Client: The target is an EthD domain-containing protein from Alphaproteobacteria.

Target sequence: MLKKDIGPVTVMGFARYRIKGGVDAAEFVAAARVWQQEFLAAQPGIAMHCLLGNLKGEFADAILAIDPEAFGAMAQAHARAPSSAALMEMLDPDSIRLTQNLLLGGPKQLPDEFSCVEFGTFNPKDMATFSEDKMMDASDRIENAYLPRFGEAKSHFMGRVDETTYSEIAFVETSGAAREICNGYLNDADCLPLLEMFDPQTVDLDFWHVLA

Starting minibinder: VLDITGDLSPEGVLRQIAAYYGYDDLSDAFLRAAAARISDEDRERLIRRARRGDDALEELILQIAFLPPERRRR

Consultant: Every structure and binding outcome here is a computed prediction, not a measurement.

Client: In the first round, does Y23->V + E58->Q reduce binding to the target?

Consultant: No, predicted binding holds. Binder V23 still touches target L55 but gives up the tyrosine's contacts with K56 and R179. Binder Q58 trades a salt bridge to target R179 for hydrogen bonds to R179 and the F207 backbone, which may compensate. The starting design remains the parent sequence, the best so far, on which changes are made.

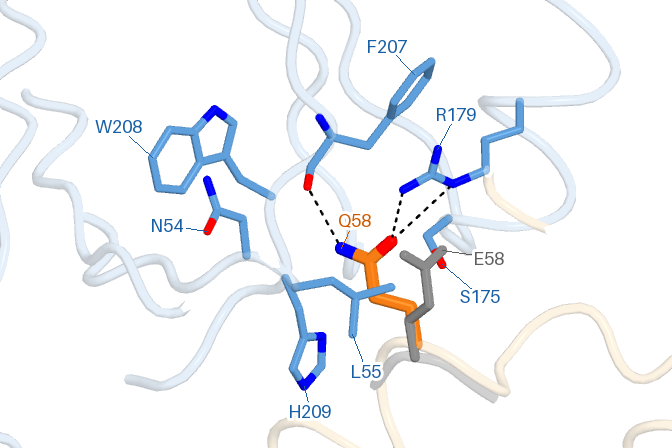
E58->Q, with the old side chain gray, the new one orange, and target residues including L55, R179 and F207 blue. Only one of the repeated predictions is pictured each time, with dashes for its possible hydrogen bonds; the text goes by what most predictions agree on, which may be fewer bonds.

Client: Does the F66->A + R71->K variant weaken or strengthen the association?

Consultant: It weakens it greatly in the prediction, leaving no reliable binding pose. In the parent sequence, F66 rests against target A25, F59 and L211, and R71 against target R33. Alanine probably leaves that hydrophobic patch uncovered, though the two changes cannot be separated.

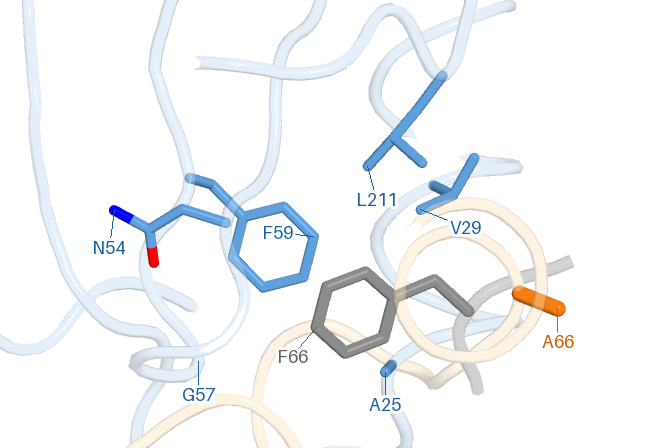
F66->A, overlaid on the parent pose, near target A25, F59 and L211.

Client: If we introduce D55->E + E58->L, should we expect the binder to improve?

Consultant: No, expect a steep decline, with no trustworthy placement on the target. Binder D55 normally hydrogen-bonds through its backbone to target S175 and G176, while binder E58 pairs with target R179. Leucine cannot make that salt bridge, and a longer side chain at 55 may disturb the loop.

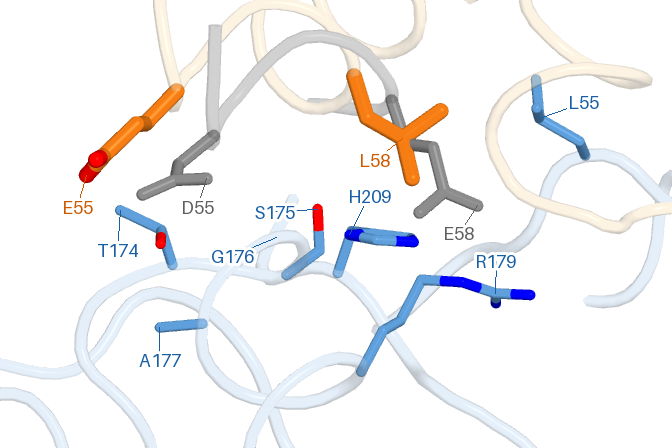
D55->E + E58->L beside target S175, G176 and R179.

Client: Consider D25->S + E58->L. Does it raise, lower, or preserve binding?

Consultant: It lowers predicted binding sharply, and the pose is again uncertain. Binder D25 only grazes target K56, so suspicion falls on the recurring E58->L. Since glutamine is tolerated there, the position may need a polar group facing target S175 and R179.

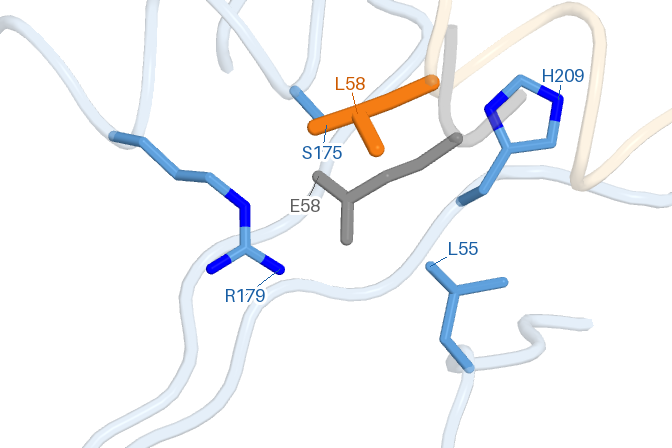
E58->L among target L55, S175, R179 and H209.

Client: Does Y23->M + S27->T reduce binding?

Consultant: No, it increases predicted binding. Binder M23 keeps only the contact with target L55. Binder T27, where serine has no lasting contact, forms a backbone-to-backbone hydrogen bond with target L55 and leans on K56. Target R179 loses its contacts with binder positions 21 and 23 but gains a salt bridge to binder D25, which also meets target L55. The loop seems to settle into a better fit, and this becomes the parent sequence.

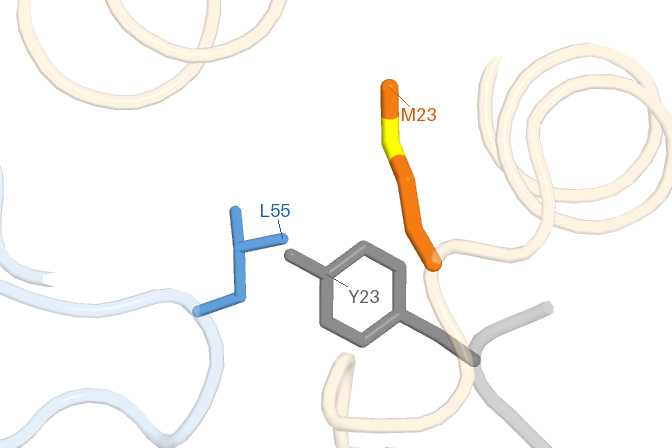
Y23->M beside target L55, with the old binder overlaid on the new pose.

Client: Does L62->Q + A65->V weaken or strengthen the association?

Consultant: It weakens the modelled association. Binder L62 lies against target G53, N54, L55 and H209. Glutamine adds a hydrogen bond to the N54 backbone but loses L55, suggesting that nonpolar packing matters more here. Binder position 65 hardly reaches target A25 either way.

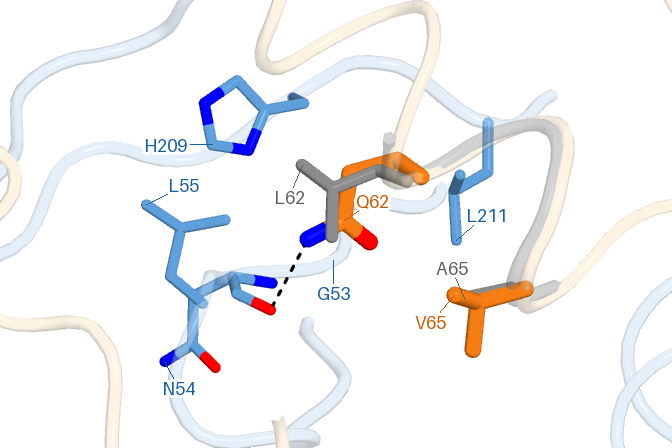
L62->Q + A65->V near target G53, N54, L55 and H209.

Client: With T27->Y + Q63->S, should we expect an improvement?

Consultant: No, expect a large decline. Binder Y27 still meets target K56, but the backbone hydrogen bond to target L55 disappears, as does binder D25's packing there. Binder S63 loses only a faint contact with target H209, so a bulky ring displacing the loop is the likelier cause.

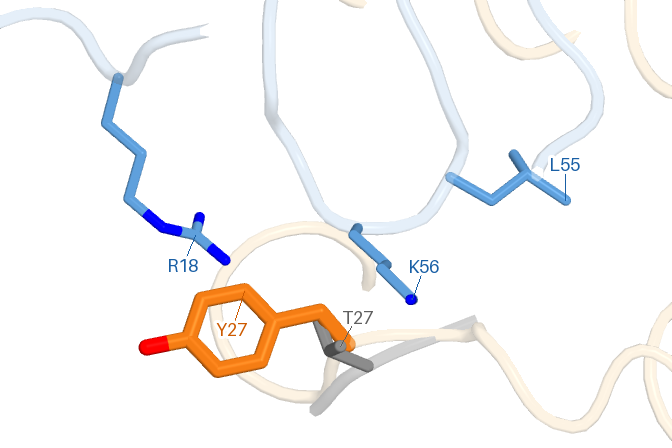
T27->Y beside target R18, L55 and K56.

Client: Consider E58->W + L62->H. Does it raise, lower, or preserve binding?

Consultant: It lowers computed binding severely, and no dependable pose emerges. Binder E58 and L62 sit a helical turn apart, both touching target L55. Tryptophan removes the charge that pairs with target R179, and histidine puts a polar ring in leucine's place. Either could spoil the fit.

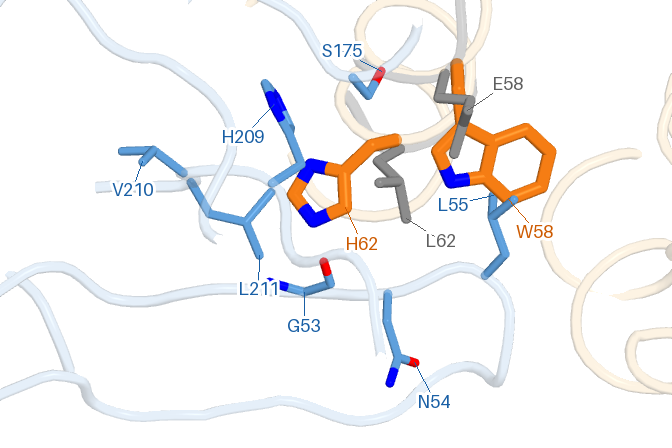
E58->W + L62->H, overlaid on the parent pose, near target L55, S175 and H209.

Client: Does F66->W + L67->W reduce binding?

Consultant: Yes, predicted binding falls a long way. Binder W66 keeps the phenylalanine's partners and adds target G53, while binder position 67 shifts from target V29 to L211. Binder E59 and L62 lose some packing, so two large rings may push the helix out of place.

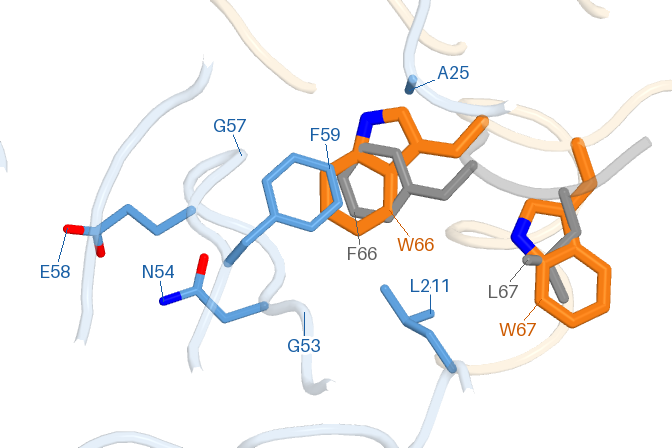
F66->W + L67->W near target A25, G53, F59 and L211.

Client: Does T27->Y + L67->M weaken or strengthen the association?

Consultant: It weakens it markedly in the model. Binder Y27 reaches target R18, K56 and G57 but again lacks the backbone bond to L55, and binder D25 loses both target L55 and R179. Binder M67 also lets go of target V29. The ring's extra contacts apparently cannot repay these losses.

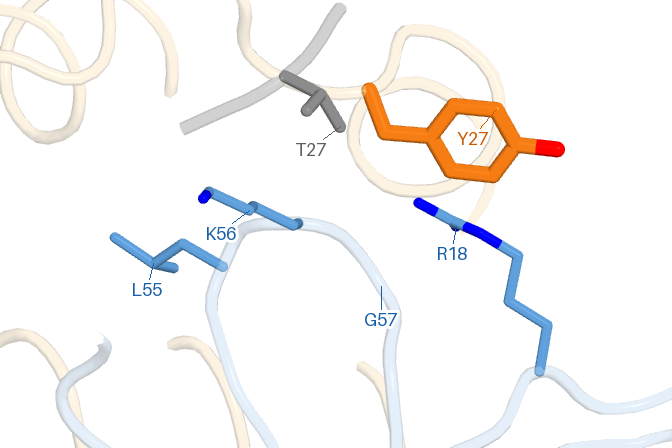
T27->Y among target R18, L55, K56 and G57.

Client: If we introduce T27->Y + I61->W, should the binder improve?

Consultant: No, expect a major decline, with no credible pose to inspect. Binder I61 only brushes target L55, whereas binder T27 holds its backbone. Every round containing Y27 fares badly, which implicates the tyrosine, although it never appears alone.

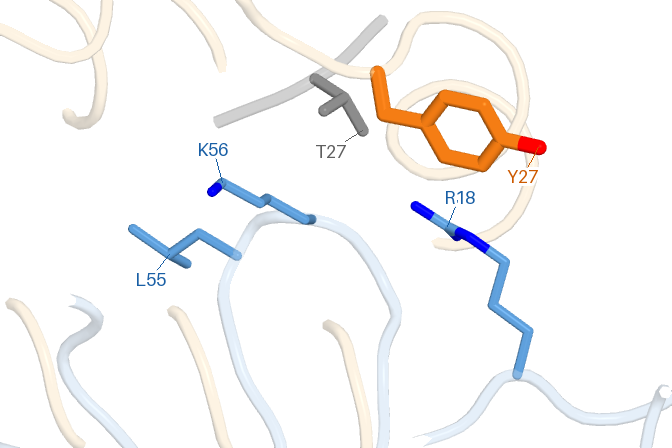
T27->Y, overlaid on the parent pose, near target R18, L55 and K56.

Client: Consider F30->I + R71->Q. Does it raise, lower, or preserve binding?

Consultant: It preserves predicted binding. The smaller binder I30 keeps target G57 but loses L55 and K56. Binder Q71 replaces a close approach of two positive charges with a hydrogen bond to target R33. A loss and a gain may cancel, and the parent sequence stays unchanged.

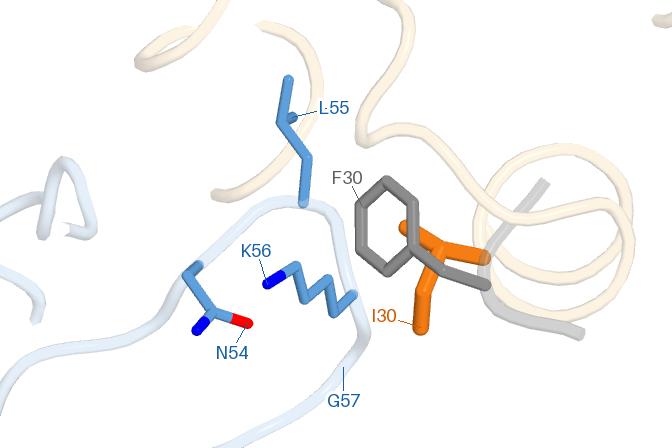
F30->I beside target L55, K56 and G57.

Client: Does L62->Y + R71->L reduce binding?

Consultant: Yes, the predicted drop is large. Binder Y62 keeps leucine's partners, adds target L211, and hydrogen-bonds to the backbone of target N54 and L55. Binder L71 touches target R33 without the charge repulsion. Although binder F30 loses target K56, the contacts do not explain so large a fall.

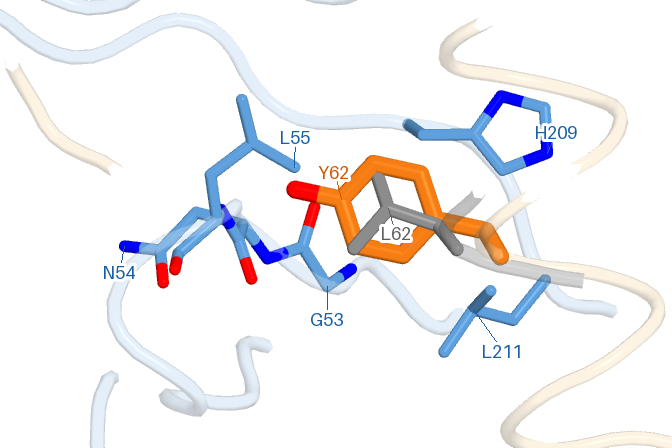
L62->Y among target N54, L55, H209 and L211.

Client: Does L62->M + A65->L weaken or strengthen the association?

Consultant: It weakens the computed association substantially. Binder M62 retains leucine's contacts and adds target L211, binder L65 makes no stable contact, and binder F66 loses target G57. These small shifts give no clear reason, but every variant replacing L62 does worse.

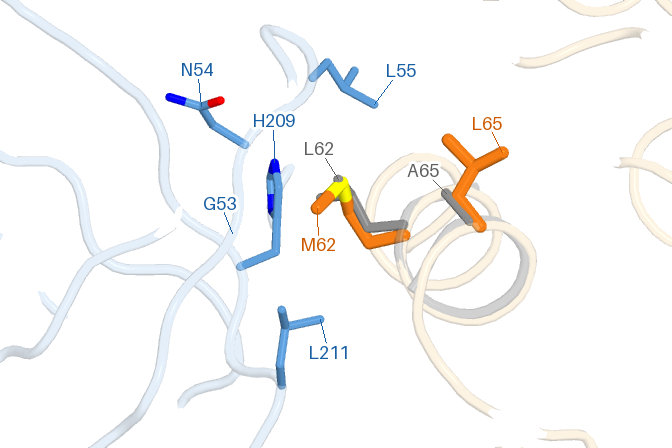
L62->M + A65->L near target G53, L55, H209 and L211.

Client: If we introduce L26->M + R37->K, should we expect the binder to improve?

Consultant: Yes, improvement is expected. Binder M26 sits against target L55 just as leucine does. On the binder's second helix, R37 only skims target D24 and A26, whereas K37 forms a salt bridge with D24. That pairing is a plausible cause, though methionine may contribute. Both changes enter the parent sequence.

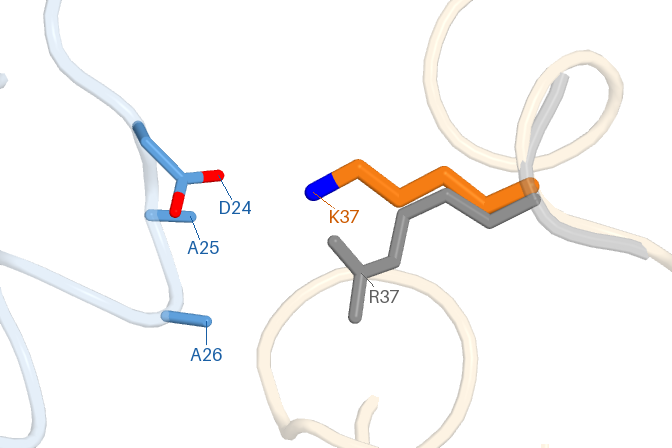
R37->K beside target D24, A25 and A26.

Client: Consider D55->K + E59->D. Does it raise, lower, or preserve binding?

Consultant: It raises predicted binding. Binder D55 sits near the like-charged target E152, while K55 forms salt bridges with target E152 and E180 and keeps the backbone bond to G176. The shorter binder D59 gives up a hydrogen bond to target S115, keeps those to S175 and gains one to H209. Better charge matching probably helps, but either change could matter, and both are kept.

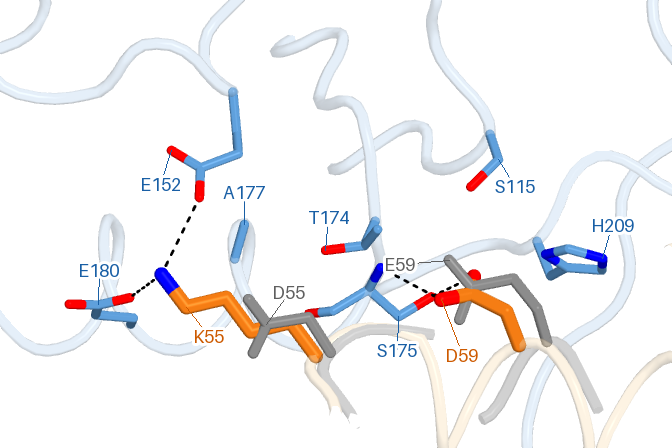
D55->K + E59->D near target E152, S175, E180 and H209.

Client: Which design is best overall?

Consultant: The one carrying Y23->M + L26->M + S27->T + R37->K + D55->K + E59->D. It is predicted to bind far better than the start, with a confidently modelled interface.

Final sequence: VLDITGDLSPEGVLRQIAAYYGMDDMTDAFLRAAAAKISDEDRERLIRRARRGDKALEDLILQIAFLPPERRRR

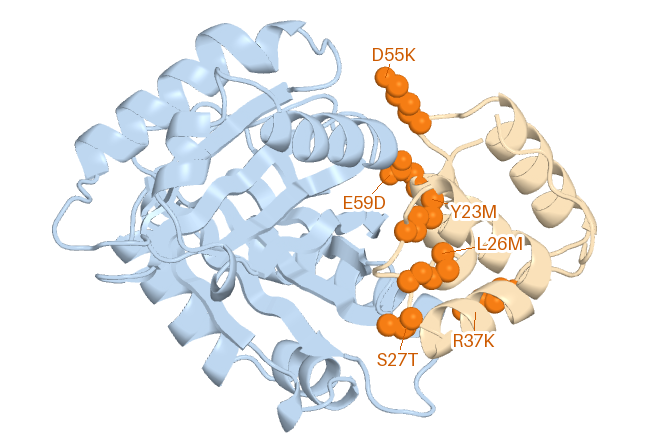
The whole final complex, with the target pale blue, the binder pale orange, and side chains that differ from the start as orange spheres.

Client: What does this target want from a binder?

Consultant: The predictions favor nonpolar cover around target L55, supplied by binder M23, M26, F30 and L62, with a compact T27 bonding to its backbone. They also favor phenylalanine at binder 66, against target F59 and L211.

The polar side calls for matched partners: acidic binder D25 and E58 for target R179, a positive binder K55 for target E152 and E180, and a short hydrogen-bond acceptor, binder D59, for target S175 and H209. Binder K37 is less certain, since its bridge to target D24 is not among the final contacts.

The predictions argue against tyrosine at binder 27, hydrophobic residues at 58, replacing L62, and shrinking or enlarging F66. Because the changes come in pairs, each preference is an inference. Added contacts alone are a poor guide here, as larger side chains often touch more of the target while predicted binding falls.